Designing a nanobody against a molybdenum cofactor carrier

How do you grip a surface made mostly of loops? This site, on a molybdenum cofactor carrier from a Marinilabiliales bacterium, mixes exposed backbone with acidic, basic and a few nonpolar side chains. A binder has to cover the greasy spots while compensating the polar groups for the water it displaces.

The target sequence is: MISRLRRLSGEIVFDLHNIKIISGGQSGVDRAALDFAIKYKLDCGGFCPKGRLAEDGIISGIYPLIETNSSLYKERTRLNVEISDALLIIYENNIGSGTQLAIEVAKTLNKDYHVIQVPSDEIHIDRILKWLLFLKPANINIAGPRESNDKGIYLHTIEFLEQLYGKK

The starting nanobody is: QVQLQESGGGLVQAGGSLRLSCAASGTSISSFTFGWYRQAPGKERELVAGINSKDNTEYADSVKSRFTISRDNAKNTVYLQMNSLKPEDTAVYYCAAAELSDDGGIYWGQGTQVTVSS

Backbone model:
Amino acid sequence: MISRLRRLSGEIVFDLHNIKIISGGQSGVDRAALDFAIKYKLDCGGFCPKGRLAEDGIISGIYPLIETNSSLYKERTRLNVEISDALLIIYENNIGSGTQLAIEVAKTLNKDYHVIQVPSDEIHIDRILKWLLFLKPANINIAGPRESNDKGIYLHTIEFLEQLYGKK
Amino acid sequence: QVQLQESGGGLVQAGGSLRLSCAASGTSISSFTFGWYRQAPGKERELVAGINSKDNTEYADSVKSRFTISRDNAKNTVYLQMNSLKPEDTAVYYCAAAELSDDGGIYWGQGTQVTVSS
Repeated sequence: MISRLRRLSGEIVFDLHNIKIISGGQSGVDRAALDFAIKYKLDCGGFCPKGRLAEDGIISGIYPLIETNSSLYKERTRLNVEISDALLIIYENNIGSGTQLAIEVAKTLNKDYHVIQVPSDEIHIDRILKWLLFLKPANINIAGPRESNDKGIYLHTIEFLEQLYGKK
Repeated sequence: QVQLQESGGGLVQAGGSLRLSCAASGTSISSFTFGWYRQAPGKERELVAGINSKDNTEYADSVKSRFTISRDNAKNTVYLQMNSLKPEDTAVYYCAAAELSDDGGIYWGQGTQVTVSS
């Protein structure tokens, strides 16, 4: 299927499906972004802490994540923002201090970021799409709270990404 | 501050069994996720088994059905029962624990040597 970014011109400059999804592998938003990427055969990656553990168990080897030299969660968070062209924060009820750190790192590095509350409507989803079409990032860090901090956020993140990418 | 200490390693003949223990101190570990890892000489450290706070377990394919991870929260200890040991299981085995917090990380033990003779 041709992405929303392809035009009648016959030359493909930017394709939403070519954006590499960067995530830290934690439960919640991180896991949803990786699972979405794998389900739809999108490129994904990122850093996870030394030890490859998350609050809900082992971060599965199916996720193409590289362990950092640090076992601290915050160091993996900093690295993922640093290597990404932009940051997209997804939340429902509670952002959490780890996600707030990602925003502060993005601000410090002058990286574009957007925050979206989910579930969301077409207007807000279209704003994110327009942002990506304008910025044309090669990769994007998708981040947000862990599942225990924002219960239900995993599923709502999947639903949002499917709407954004036109999969539903 | 969580400290992890592995024990139970040693020399064993192929086909034998060992039980590794990972004793935690400094705090209760009931909400932690644990992993056992191993590193053979000249190789990268690899995940062997993991267990979360709800006792859901996962295993590397190379040890599935031979190794069993378990936890005893009352003893603040995680175990790795290793059966049907093979020479390729020879490694330093490490315990690691992930706490439930945004500000934390993964804590590591010092390791215990397991040597399986052919």

Numbering runs sequentially along each chain, without an antibody scheme. All structures and binding changes here come from computation, not from the lab. Each trial alters the nanobody and is compared with the reference, the best design so far.

Does the Ala98Leu variant lose affinity for the target? Yes, the predicted loss is large. In the reference, Ala98 of the binder's CDR3 loop rests its methyl group against the target's Leu53. Leucine might seem a natural partner for another leucine, but the variant cannot be placed reliably on the target. The likely reason is that there is room for little more than a methyl.

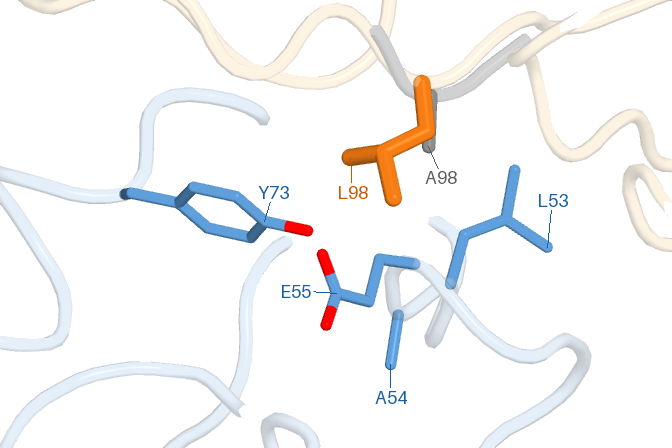
Ala98Leu, with the old side chain in gray, the new one in orange and target residues Leu53, Ala54, Glu55 and Tyr73 in blue. Only one of the repeated predictions is pictured each time, with dashes for its possible hydrogen bonds; only those that persist from model to model count as bonds in the text.

Is the Gly104Met variant predicted to bind more strongly? No, it appears to bind far more weakly. Gly104, in CDR3, makes a backbone-to-backbone hydrogen bond with the target's Tyr73, and with methionine no dependable complex emerges. Glycine allows backbone angles that other residues resist, and the loop may need that freedom.

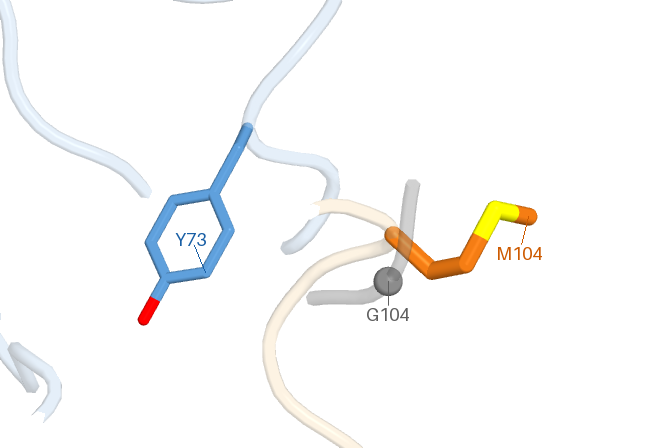
Gly104Met beside the target's Tyr73.

Suppose we can only afford variants that improve binding. Does Gly104Glu qualify? It doesn't; predicted binding goes down. The backbone bond to the target's Tyr73 survives, but the surroundings shift. The binder's Leu100 and Ser101 reach the target's Ser148, while its Thr33 and Asp102 lose hydrogen bonds to the target backbone at Ala54 and Ser97. A side chain here seems to disturb how the loop sits.

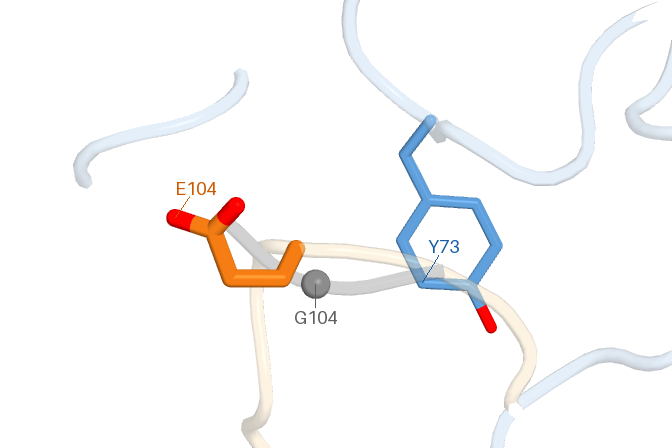
Gly104Glu beside the target's Tyr73.

True or false: relative to the reference, Gly35Tyr is expected to favor binding. False; it is predicted to disfavor binding strongly. Gly35, in CDR1, only grazes the target's Leu53, which could suggest a gap to fill. Yet tyrosine leaves the binding arrangement uncertain, so the ring probably has nowhere to go.

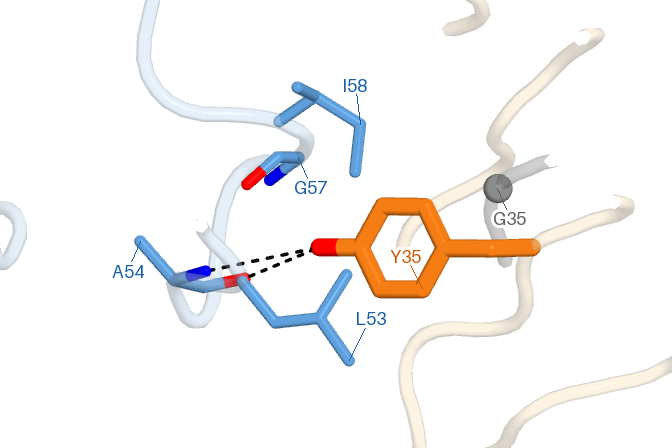
Gly35Tyr with target residues Leu53, Ala54, Gly57 and Ile58.

Does a variant with both Gly35Glu and Asp103Ala lose affinity? Yes, modelled affinity falls sharply. One substitution puts a charge near the target's nonpolar Leu53, and the other removes a CDR3 carboxylate that just brushes the target's Ser97. No trustworthy complex results. Burying glutamate would be costly, but this trial cannot divide the blame.

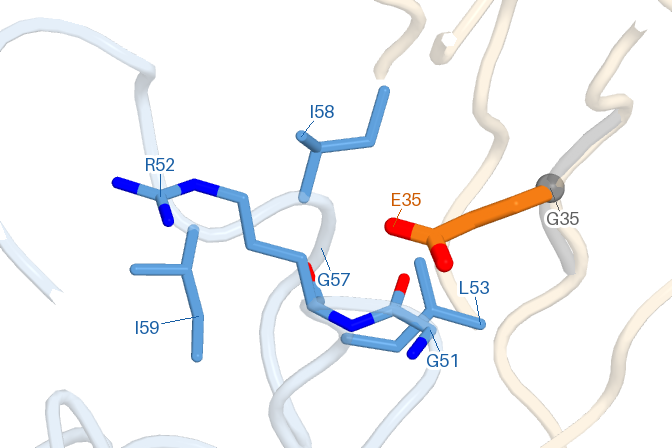
Gly35Glu, with the variant laid onto the earlier design's pose, near target residues Gly51, Leu53 and Ile58.

Is the variant with Leu100Phe and Asp103Gly predicted to bind more strongly? Yes, it appears to. In CDR3, Leu100 lies against only the target's Glu55, whereas phenylalanine spreads across Ala54, Glu55, Tyr73 and Arg146, and its backbone hydrogen bonds to that arginine. A flat aromatic ring suits both tyrosine and arginine as neighbors. The binder's Gly103 hardly meets the target, and its Asp102 gives up bonds to the target backbone at Ser97 and Gly98, while its Ile106 and Trp108 gain contacts with the target's Tyr73 and Ser71, respectively. Neither substitution can take the credit alone, and both go into the new reference.

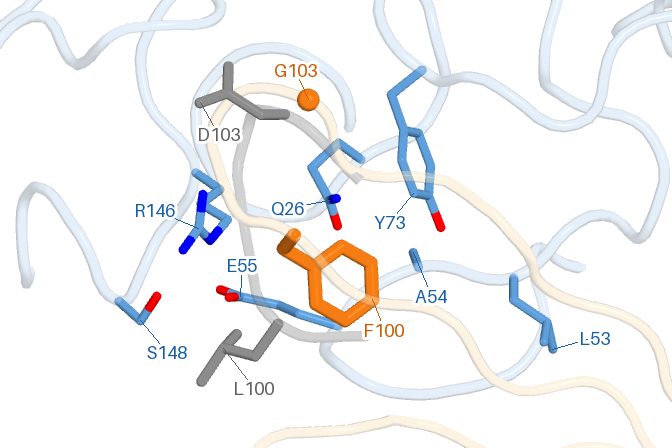
Leu100Phe and Asp103Gly with target residues including Ala54, Glu55, Tyr73 and Arg146.

If we pay only for improvements, does Ile106Thr qualify? It doesn't; computed binding goes down. Ile106, in CDR3, nestles among the target's Pro49, Gly51, Leu53 and Tyr73. Threonine keeps the backbone hydrogen bonds to the target's Ser71 but abandons that patch, and the binder's Gly104 loses its bond to Tyr73. The smaller, more polar side chain apparently cannot replace isoleucine's nonpolar surface.

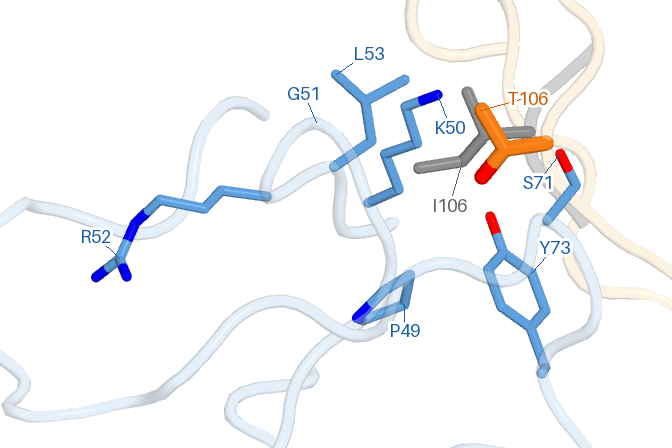
Ile106Thr with target residues including Pro49, Gly51, Leu53, Ser71 and Tyr73.

True or false: Thr33Met would favor binding. False; the prediction is much weaker binding. Thr33, in CDR1, hydrogen bonds to the target backbone at Ala54 and Glu55 while touching Leu53 and Gly57. Methionine is longer and has no hydroxyl, which may be why the variant finds no convincing position on the target.

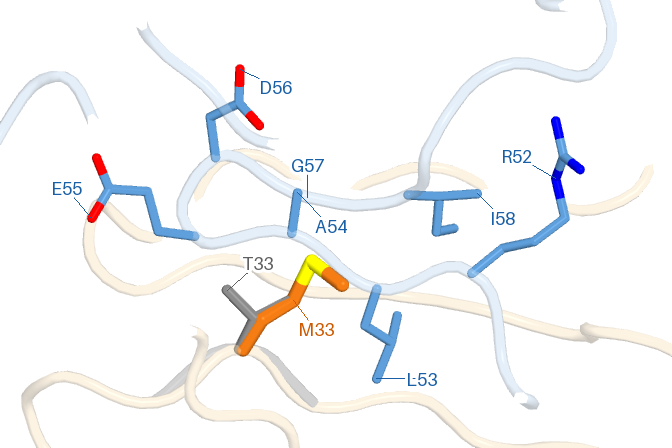
Thr33Met, with the variant laid onto the earlier design's pose, beside target residues Arg52 through Ile58.

Does the Gly35Ser variant lose affinity? Yes, and the predicted drop is large. Serine makes no lasting contact with the target. The binder's Trp108 loses its hydrogen bond to the target's Ser71, although its Arg45 also moves away from the like charge of the target's Lys50. These modest changes do not explain so large a loss.

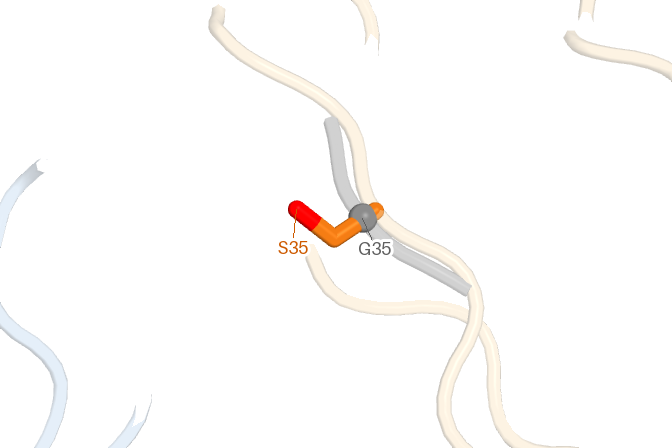
Gly35Ser, with the old binder laid onto the new pose and no target residue close enough to be drawn.

Is Gly35Asn predicted to strengthen binding? No, it appears to weaken it greatly. An amide now occupies the spot where glycine skims the target's Leu53, and the complex becomes uncertain. Since aromatic and small polar side chains alike fare badly, the position probably needs the absence of a side chain.

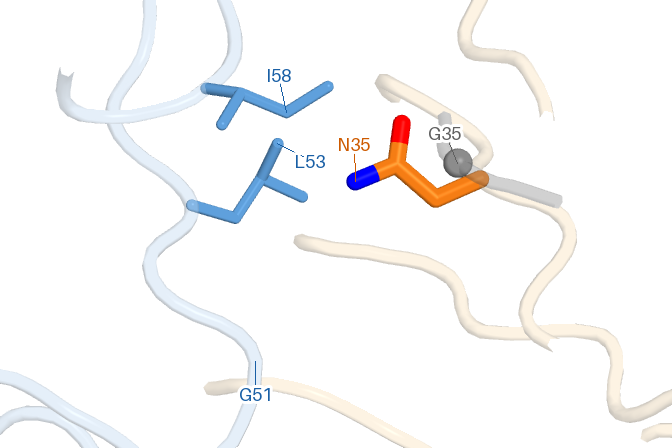
Gly35Asn with target residues Gly51, Leu53 and Ile58.

Does Ala98Ile earn a place in a budget reserved for better binders? It doesn't; expected binding plunges. Alanine's compact contact with the target's Leu53 gives way to a complex that cannot be modelled reliably. Isoleucine branches differently from leucine yet fares similarly, which points to bulk as the trouble.

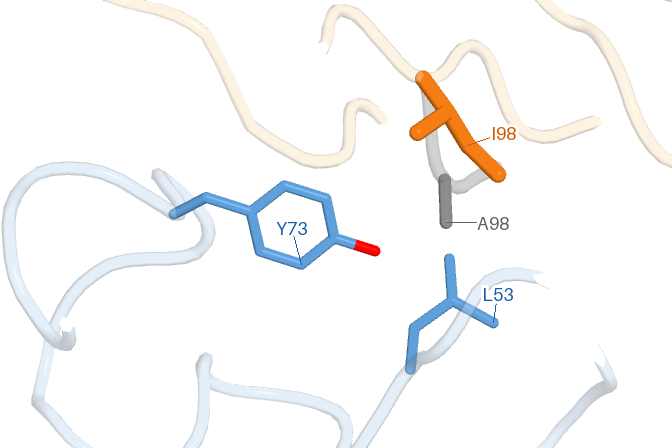
Ala98Ile with target residues Leu53 and Tyr73.

True or false: Thr33Asn together with Glu58Tyr would favor binding. False; the pair is predicted to disfavor it heavily. In the reference, the binder's Thr33 bonds to the target backbone and Glu58, in CDR2, leans on the target's Ile58. The variant has no well-defined placement. Asparagine may hold its polar groups at an unsuitable reach, but the tyrosine could also be responsible.

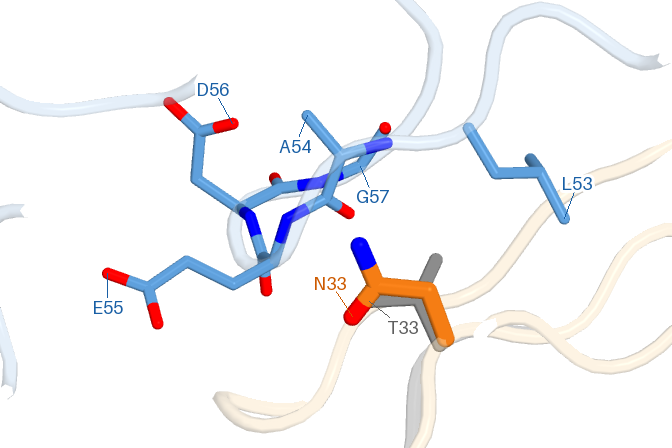
Thr33Asn, with the variant laid onto the earlier design's pose, beside target residues Leu53 through Gly57.

Does the Phe100Trp variant lose affinity? Yes, predicted affinity is lost. Tryptophan covers the same target residues, Ala54, Glu55, Tyr73 and Arg146, but the backbone hydrogen bond to Arg146 disappears. The larger ring gains no new partner and may fit less comfortably, though the contacts leave the cause open.

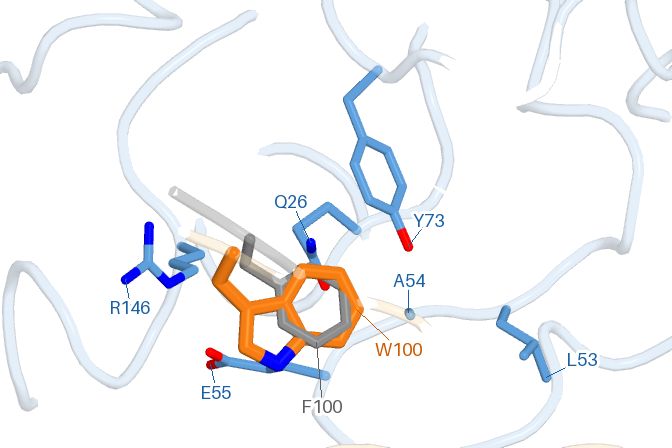
Phe100Trp with target residues including Ala54, Glu55, Tyr73 and Arg146.

Is the variant with Gly50Ala and Gly105Leu predicted to bind more strongly? No, it appears comparable. Both glycines make only glancing contact in the reference. Ala50, in CDR2, now meets the target's Ile58, and Leu105, in CDR3, meets its Leu72. The binder's Glu58 gains a hydrogen bond to the target backbone, while its Ile106 loses touch with the target's Gly51. The added contacts bring no clear benefit, and neither substitution is kept.

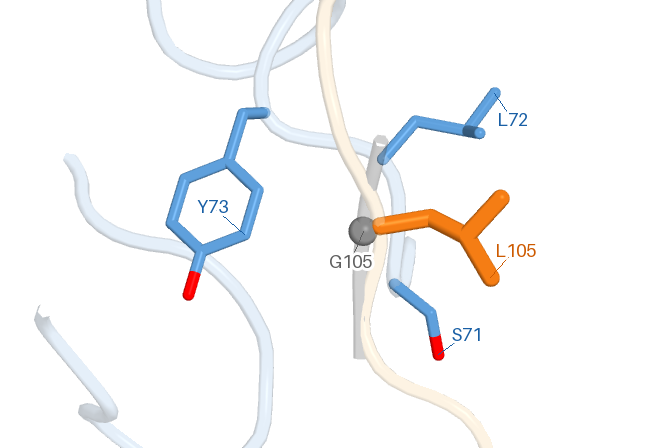
Gly105Leu with target residues Ser71, Leu72 and Tyr73.

With money only for gains in binding, does Gly105Ile qualify? It qualifies; predicted binding goes up. Where glycine scarcely reaches the target, isoleucine lies against both Ser71 and Leu72, although the binder's Ile106 again lets go of the target's Gly51. Branching near the backbone favors an extended chain, which may suit this stretch of paired backbones. The comparison with leucine is imperfect, since that came with Gly50Ala. Ile105 joins the reference.

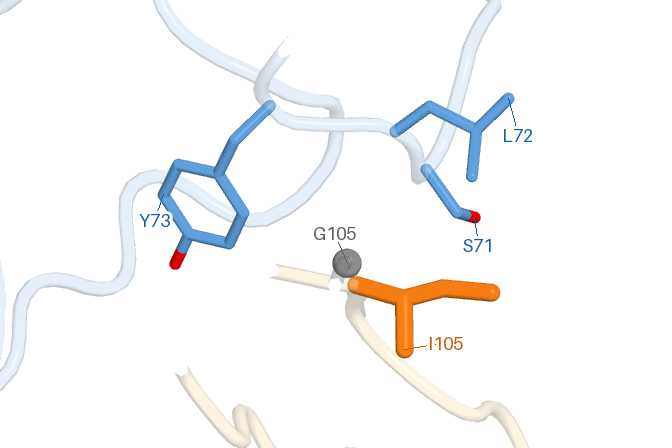
Gly105Ile with target residues Ser71, Leu72 and Tyr73.

True or false: relative to this reference, Ser101Glu would favor binding. True; modelled binding improves. Ser101, in CDR3, has no consistent partner, whereas the longer, negatively charged glutamate forms a salt bridge with the target's Arg146. That pairing is the likely source of the gain, and Glu101 is carried forward.

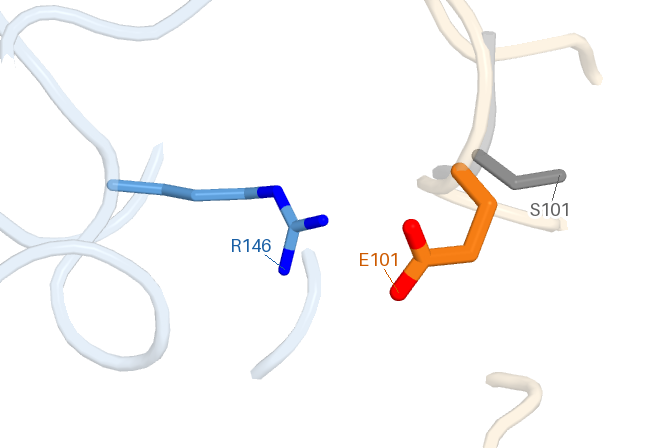
Ser101Glu with the target's Arg146.

Does the Asn52Phe variant lose affinity? Yes, computed affinity drops steeply. Asn52, in CDR2, hydrogen bonds to the backbone of the target's Asp56. Phenylalanine touches more of the target, spanning Leu53, Asp56, Gly57 and Ile58, and the binder's Ser53 gains a backbone bond to the target's Glu55. But the bond to Asp56 is gone, as are those from the binder's Thr33 to Ala54 and Glu55. Broader contact seems a poor exchange for these well-placed hydrogen bonds.

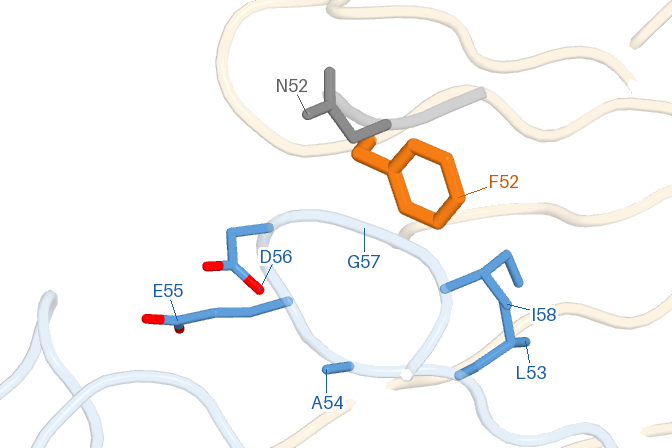
Asn52Phe beside target residues Leu53 through Ile58.

Is the variant with Asn52Arg and Gly103Lys predicted to bind more strongly? No, it appears to bind much more weakly. It removes the asparagine that holds the target's Asp56 and puts lysine where glycine lightly touches the target's Tyr73, Lys74 and Ser97. No reliable complex is found. A lost hydrogen bond, crowding or repulsion from Lys74 could each contribute, and the two substitutions cannot be separated.

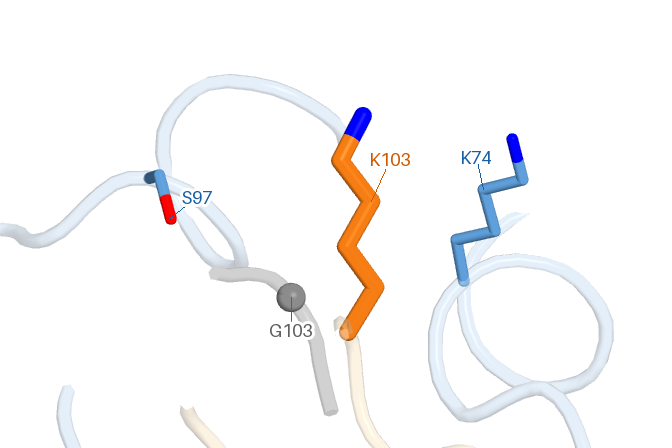
Gly103Lys, with the variant laid onto the earlier design's pose, near target residues Lys74 and Ser97.

The best design overall carries Leu100Phe, Ser101Glu, Asp103Gly and Gly105Ile, all in CDR3. It is predicted to bind far better than the starting nanobody, and its interface is modelled with confidence.

Its sequence is: QVQLQESGGGLVQAGGSLRLSCAASGTSISSFTFGWYRQAPGKERELVAGINSKDNTEYADSVKSRFTISRDNAKNTVYLQMNSLKPEDTAVYYCAAAEFEDGGIIYWGQGTQVTVSS

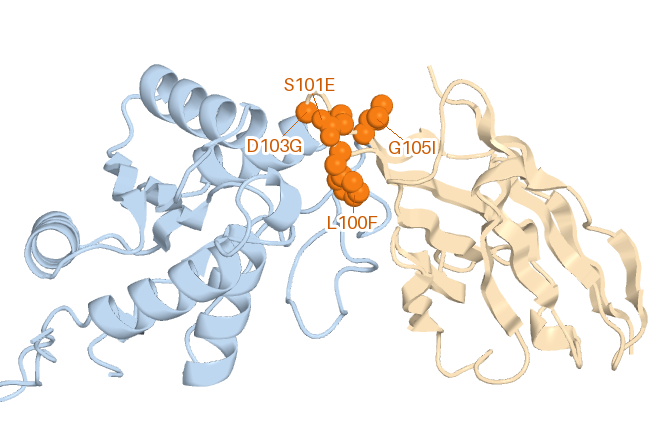
The whole final complex, with the target in pale blue, the binder in pale orange and the side chains that differ from the start as orange spheres.

So what does this target want from a binder? Against the target loop from Leu53 to Ile58, the predictions favor small residues and precise hydrogen bonds: the binder's Thr33 and Asn52 to hold the exposed backbone, and its Gly35 and Ala98 to leave room for Leu53. The framework residues Tyr37, Leu47 and Trp108 also contact the target, around Lys50, Gly51 and Ile58, though no trial tests them.

Along the rest of CDR3, the predictions favor phenylalanine at 100, introduced with glycine at 103, and glutamate at 101 facing the target's Arg146. They favor glycine at 104 and isoleucines at 105 and 106, which together combine backbone pairing with nonpolar contact along the target's Ser71 to Tyr73. They argue against side chains at binder positions 35 and 104, bulk at 98, tryptophan at 100, a small polar residue at 106, and trading the hydrogen bonds at 33 and 52 for larger nonpolar groups.